The target is a DUF4219 domain-containing protein from the maize rust fungus Puccinia sorghi, and the sequence used may be just one domain of it. The site is mostly helical, with adjoining loops, and combines hydrophobic side chains with charged ones.

Target sequence: MEKINATILKTTIEAIPVLTEENYSSWRTRILALFKLGSVKHQRLNGKPALEESDNTILCAIIIAKLSATTHNNVVNSTNEDESIKLWKVISKRFISSESSNRA

Starting nanobody: QVQLVESGGGLVQPGGSLRLSCVDSRSTLDDYYVNWYRQAPGKERELVAALMLEDITDYADSVKGRFTISRDNAKNTVYLQMRDLKPEDTAVYYCNLYISSKRSDNPWGQGTQVTVSS

Backbone model:
Amino acid sequence: MEKINATILKTTIEAIPVLTEENYSSWRTRILALFKLGSVKHQRLNGKPALEESDNTILCAIIIAKLSATTHNNVVNSTNEDESIKLWKVISKRFISSESSNRA
Amino acid sequence: QVQLVESGGGLVQPGGSLRLSCVDSRSTLDDYYVNWYRQAPGKERELVAALMLEDITDYADSVKGRFTISRDNAKNTVYLQMRDLKPEDTAVYYCNLYISSKRSDNPWGQGTQVTVSS
Repeated sequence: MEKINATILKTTIEAIPVLTEENYSSWRTRILALFKLGSVKHQRLNGKPALEESDNTILCAIIIAKLSATTHNNVVNSTNEDESIKLWKVISKRFISSESSNRA
Repeated sequence: QVQLVESGGGLVQPGGSLRLSCVDSRSTLDDYYVNWYRQAPGKERELVAALMLEDITDYADSVKGRFTISRDNAKNTVYLQMRDLKPEDTAVYYCNLYISSKRSDNPWGQGTQVTVSS
């Protein structure tokens, strides 16, 4: 399982573009694939079934590495930098508006 | 003080249906992962269904096709719809909210008993 996951993880990471206003849909789809992969790893454990601490740390690093400096400065802070789901949520709120009706 | 409350458990015959509810008193459940676990007597707690980011769902193999997790944002409620219930589904069912990688931040409900018996 770990070996298969590592190979899929590498391929998935390489496909992730740096986030822009124009590619959020593609960026989101690829990041969600990583979250889903992490949750499959943890089915049998008590406590946190979807995301272990080590996977959370890796996801934070990947998300941050795929942000521009400007986006990082605008959305990442001490309250969310260590929590991959919090990072995801703040980025989604910022960019969902930009993709939906805000462009008008 | 966050409190998750499960309801909807009960006694049902094989082949029957139940819908479990999990309500969060704090804010919206759509900001976090919501998980359903179950624990049968003498067994370890196991993940049954997860509602993840963007309403992506995942299920234990033993319940795929029979259980459906969903949310109603207006009621701040997550449901576990259970159909075609089997004696093996007998357990206490718990909902759990993943807020943080720190396990102590992630609240559990008190559990609701589901008993499938003829």

Both chains are numbered sequentially, without an antibody numbering scheme. All structures and effects here come from computation, not experiment.

Initially, the binder's Y33 in CDR1 rests against target A50 and I85. In CDR2, L53, E54 and I56 together cover target L32, F35, K36 and W88. In CDR3, Y98 meets target L51 and I85, while S100 and S101 hydrogen-bond to target E83. Each design edits the parent sequence, meaning the best one so far.

## Design 1: I99L, S100P, R at 102

With I99L, S100P and K102R, predicted binding goes up sharply. I99 only grazes target K86, whereas L99 packs against both E83 and K86. P100 trades serine's hydrogen bond for contact with target N56, and R102 sits near the like-charged target K86.

The pose also shifts: binder Y33 gains a hydrogen bond to target S84, while binder Y98 loses its original packing. A better fit of CDR3 may explain the gain, though no edit is isolated. All three enter the parent sequence.

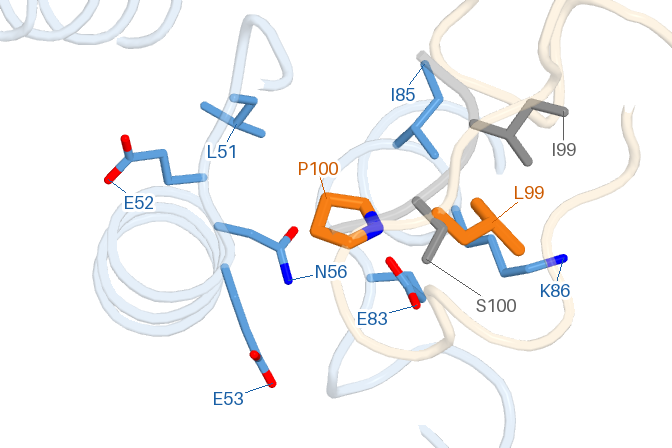
S100P and I99L near target N56, E83 and K86, with old side chains gray, new ones orange and target residues blue. Throughout, dashed lines are the polar contacts of just the one model drawn; the text goes by what most predictions agree on, which may be fewer bonds.

## Design 2: Y32A, Y33W, E54V

The Y32A, Y33W, E54V variant is predicted to bind far less strongly than the parent sequence. It has no reliable pose, so only the old contacts offer clues. Tryptophan lacks the hydroxyl with which Y33 may bond to target S84, and valine cannot reproduce E54's salt bridge to target R28.

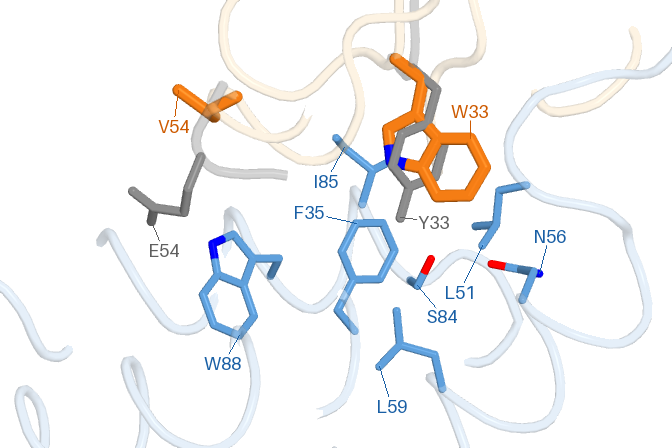
Y33W and E54V laid onto the parent's pose, near target S84, I85 and W88.

## Design 3: D30S, M52G, D105E

Together, D30S, M52G and D105E seem to help modelled binding. S30 replaces a salt bridge to target K89 with a hydrogen bond. G52 gives up most of methionine's contact with target F35 and A50, while binder I56 gains target L32. Position 105 makes no lasting contact either way. Removing the methionine may let CDR2 settle better, but the contacts do not clearly explain the gain. All three edits are carried forward.

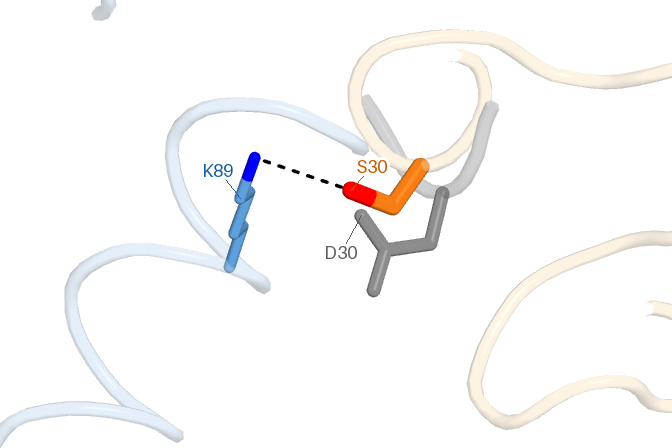
D30S beside target K89.

## Design 4: S30Y, Y32W, P100N

When S30Y, Y32W and P100N are introduced into the parent sequence, predicted binding is greatly weakened, and no dependable pose emerges. The parent's S30 bonds to target K89, and its P100 rests on target N56. Larger rings may crowd CDR1, and losing proline may loosen CDR3.

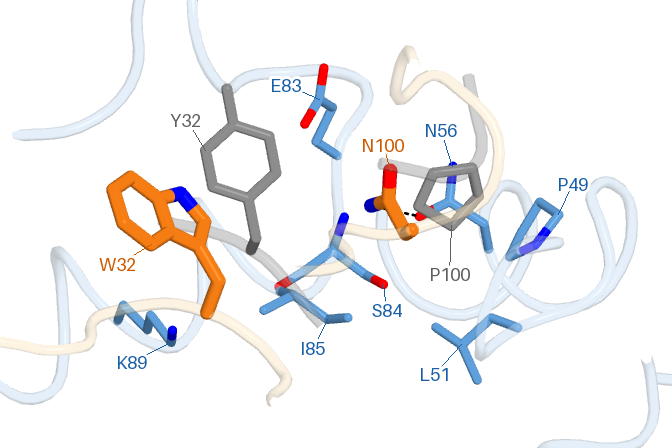
P100N and Y32W with target N56, E83 and I85.

## Design 5: Y33D, A50V, L99K

With Y33D, A50V and L99K, expected binding drops steeply, leaving the pose uncertain. Binder A50 hardly reaches the target, but Y33 lies against target F35, L51 and I85, and binder L99 against target E83 and K86. Aspartate would put charge among hydrophobic groups, and lysine could repel target K86.

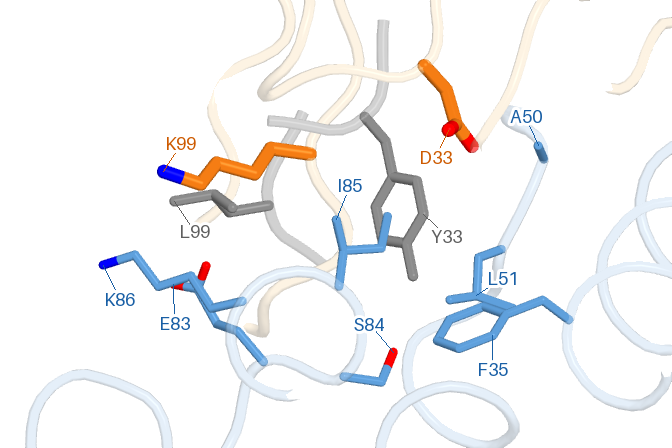
Y33D and L99K with target F35, L51, I85 and K86.

## Design 6: L53V, P100W, R102K

The L53V, P100W, R102K variant seems, by computation, to bind much less strongly than the parent sequence and cannot be placed confidently. Binder L53 touches target L32, F35, I85 and W88, a cluster that the shorter valine may not span. Tryptophan may be too bulky at 100, and R102's salt bridge to target D82 is also at risk.

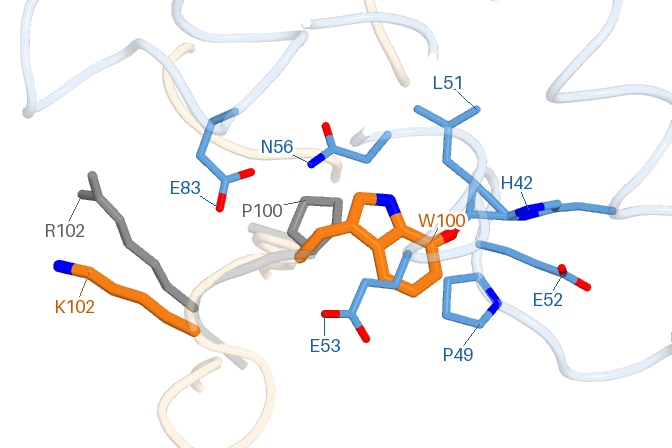
P100W and R102K with target E53, N56 and E83.

## Design 7: S30R, L99F, R102K

S30R, L99F and R102K appear to hurt predicted binding badly. R30 puts positive charge beside target K89 in place of a hydrogen bond. K102 loses arginine's links to target D82 and E83 despite keeping its charge, and binder S101 loses its backbone bond to E83. F99 adds contact with target I85, and the framework gains bonds to target G47, but these apparently do not compensate.

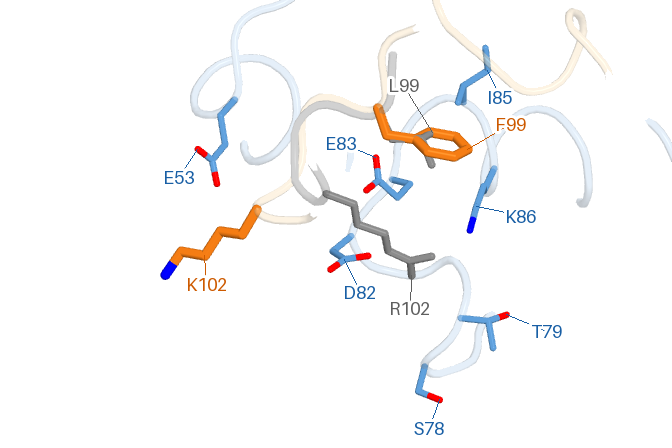
L99F and R102K with target D82, E83, I85 and K86.

## Design 8: L53S, I56M, Y98D

Introducing L53S, I56M and Y98D greatly weakens modelled binding and leaves no trustworthy pose. Small, polar serine probably cannot cover the hydrophobic cluster as L53 does. The other edits may disturb I56's fit against target L32, F35 and K36, and Y98's against target P49.

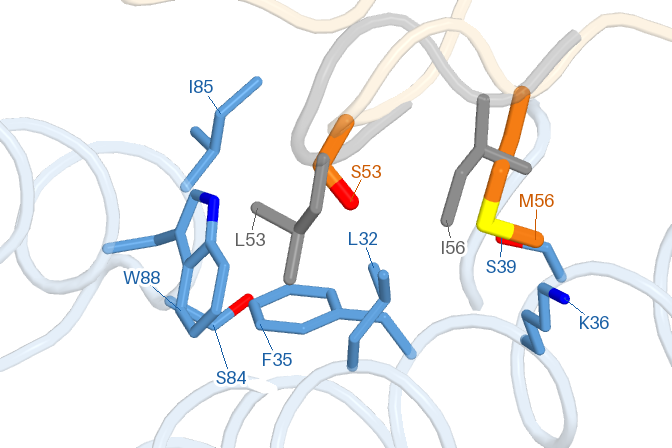
L53S and I56M with target L32, F35, K36 and W88.

## Design 9: L53F, Y98R, S101K

With L53F, Y98R and S101K, computed binding falls a long way. F53 reaches target L59 but loses I85, and R98 keeps a bond to the target's L51 backbone but leaves P49. K101 gains a salt bridge to target E53 while surrendering serine's hydrogen bonds to D82. Binder Y33 also loses target F35, suggesting that the larger side chains disturb a close fit.

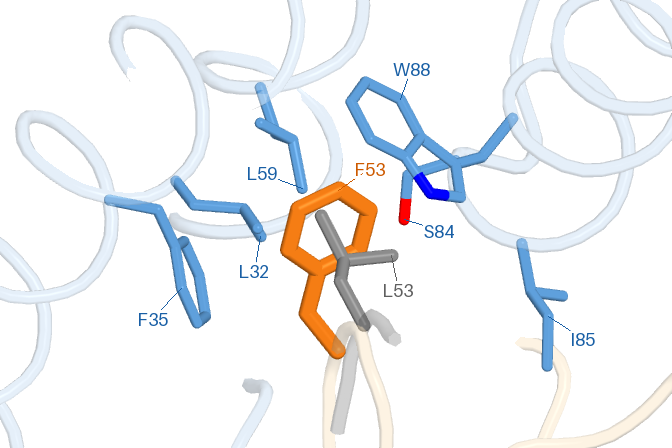
L53F among target L32, F35, L59 and W88.

## Design 10: N35L, D58Q, S101K

The N35L, D58Q, S101K variant is expected to bind far more weakly than the parent sequence, and its pose is unresolved. Binder N35 and D58 have no stable target contacts, so losing S101's bonds around target D82 and E83 is a plausible cause. Effects within the nanobody itself remain possible.

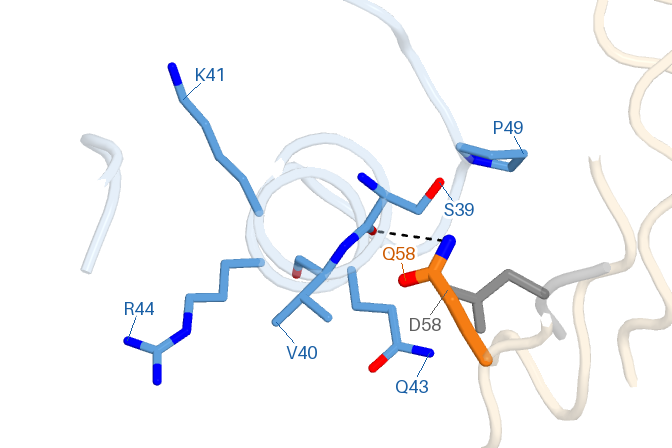
D58Q with target S39, K41, Q43 and R44.

## Design 11: I56Y, P100L, S101I

I56Y, P100L and S101I seem very harmful to predicted binding, and no convincing pose results. Isoleucine has no hydroxyl to offer target D82 and E83, leucine lacks proline's backbone restraint, and tyrosine may overfill I56's place beside target F35.

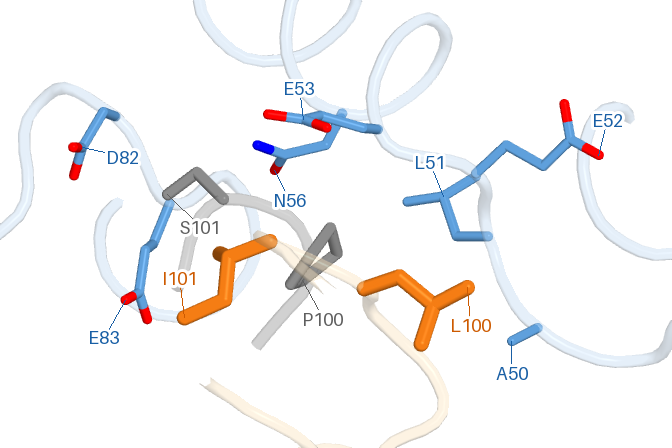
S101I and P100L with target N56, D82 and E83.

## Design 12: D31E, Y33A, R103S

When D31E, Y33A and R103S are introduced, computed binding is much weakened, with no settled pose. Binder D31 pairs with target K89, and glutamate preserves that charge, while binder R103 only brushes target E53. Removing Y33's ring from target F35, L51 and I85 is therefore the likeliest cause.

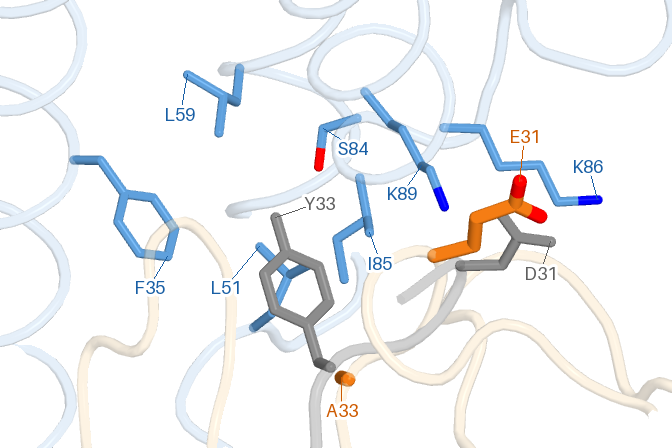
Y33A and D31E with target F35, L51, I85 and K89.

## Design 13: Y32N, D58T, R102L

With Y32N, D58T and R102L, predicted binding goes down sharply, and the binder's placement is unclear. Binder Y32 and D58 contribute little direct contact. Leucine cannot form R102's salt bridge to target D82, which may account for the loss.

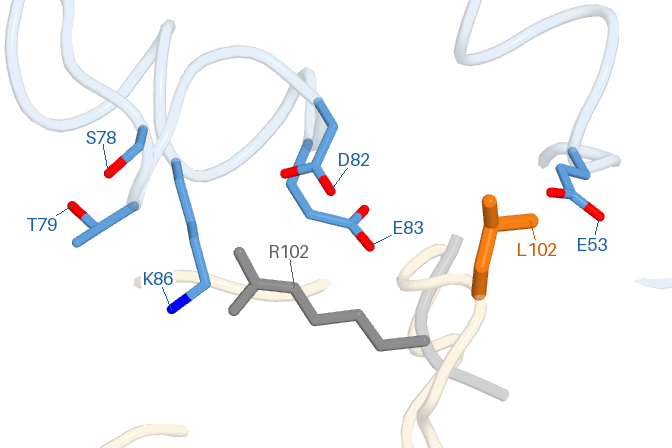
R102L laid onto the parent's pose, near target D82, E83 and K86.

## Design 14: Y32W, L53I, S101N

The Y32W, L53I, S101N variant is modelled as binding far less strongly than the parent sequence, without a reliable pose. These edits keep each residue's general chemistry, so shape may matter. Isoleucine branches closer to the backbone than L53 and could sit differently on target F35 and W88, while asparagine may be too long for S101's bonds to target D82 and E83.

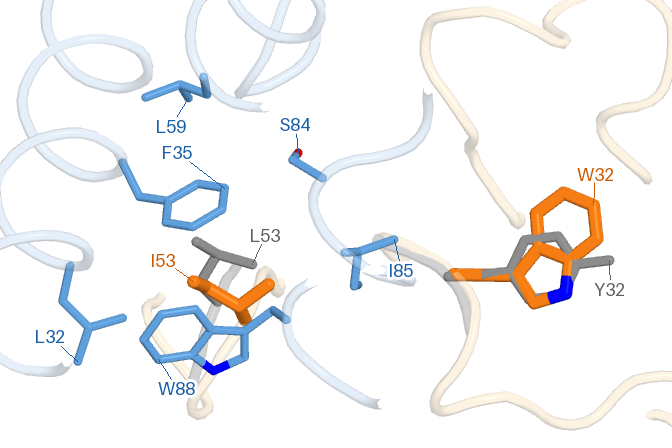
L53I and Y32W with target L32, F35, I85 and W88.

## Design 15: D31Q, L53Y, L99V

D31Q, L53Y and L99V appear to damage expected binding severely, and the new contacts cannot be assigned. Glutamine removes the charge that pairs with target K89, tyrosine would bring a hydroxyl to the hydrophobic cluster, and valine may fall short of target E83 and K86.

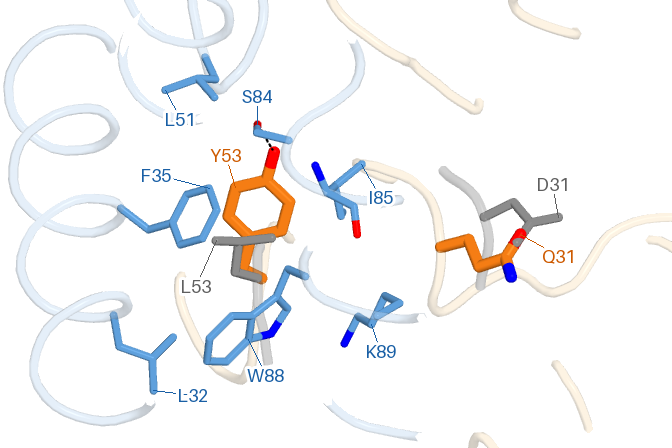
L53Y and D31Q with target L32, F35, W88 and K89.

## Design 16: E54M, S101N, R102Y

Putting E54M, S101N and R102Y into the parent sequence greatly weakens predicted binding and leaves the pose in doubt. The neutral replacements cannot make E54's salt bridge to target R28 or R102's to target D82, so both CDR2 and CDR3 probably lose a polar anchor.

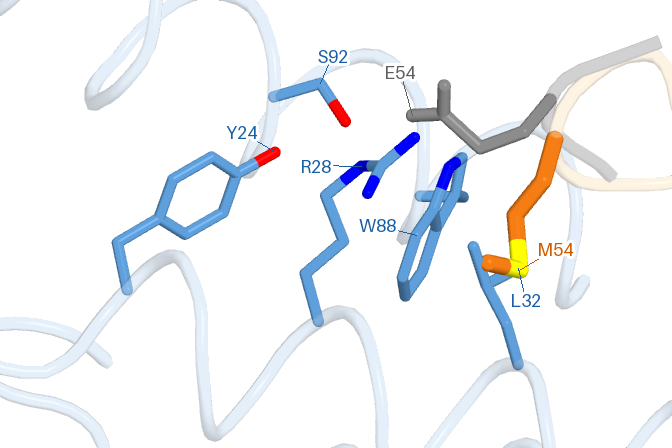
E54M laid onto the parent's pose, near target R28, L32 and W88.

## Design 17: D31S, Y33L, L53A

With D31S, Y33L and L53A, modelled binding drops steeply, and no clear pose is found. Serine cannot keep D31's salt bridge to target K89. Shrinking binder Y33 and L53 together probably uncovers target F35 and I85, which both residues touch in the parent.

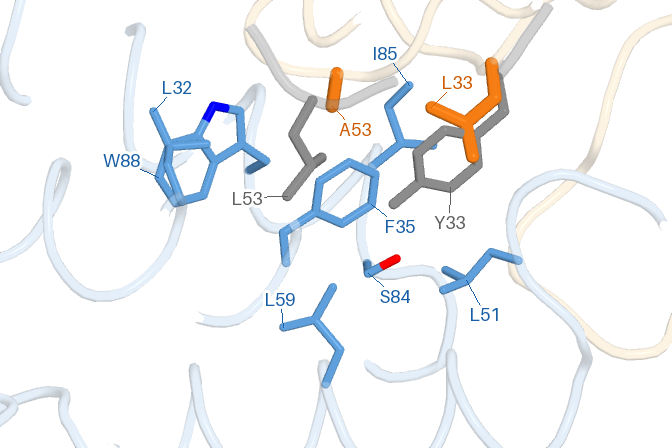
Y33L and L53A laid onto the parent's pose, near target F35, I85 and W88.

## What the predictions favor

Design 3 is the best overall, carrying D30S, M52G, I99L, S100P, K102R and D105E. It is predicted to bind far better than the starting nanobody, with moderate confidence in its interface.

Final sequence: QVQLVESGGGLVQPGGSLRLSCVDSRSTLSDYYVNWYRQAPGKERELVAALGLEDITDYADSVKGRFTISRDNAKNTVYLQMRDLKPEDTAVYYCNLYLPSRRSENPWGQGTQVTVSS

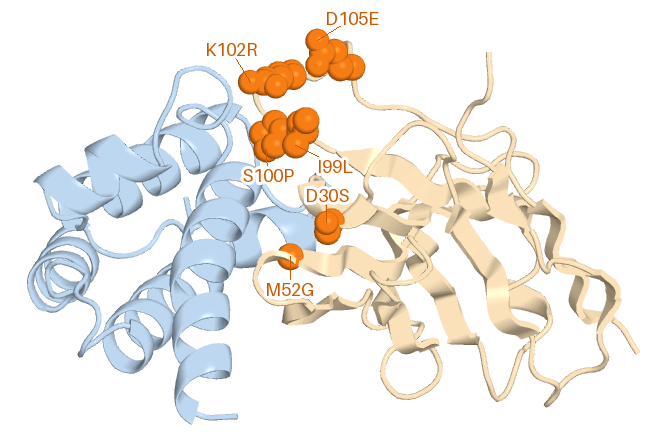
The final complex, with the target pale blue, the binder pale orange and side chains that differ from the start as orange spheres.

Because the edits come in groups, preferences at single positions are inferences. The predictions favor a hydrophobic center on the binder. Tyrosine at 33 covers target F35, L51 and I85 and bonds to S84, leucine at 53 fits target L32, F35, I85 and W88, and isoleucine at 56 extends the patch. In CDR3, tyrosine at 98, leucine at 99 and proline at 100 add further packing.

Around this center, they favor matched polar partners: binder S30 and D31 for target K89, binder E54 for target R28 and W88, and binder S101 and R102 for target D82 and E83. They argue against resizing or adding polarity at binder 33 and 53, placing positive charge beside target K89, enlarging binder 101, or removing the salt bridges from binder 31, 54 and 102. Even conservative swaps such as L53I and R102K deserve caution, since they appear only in designs with much weaker predicted binding.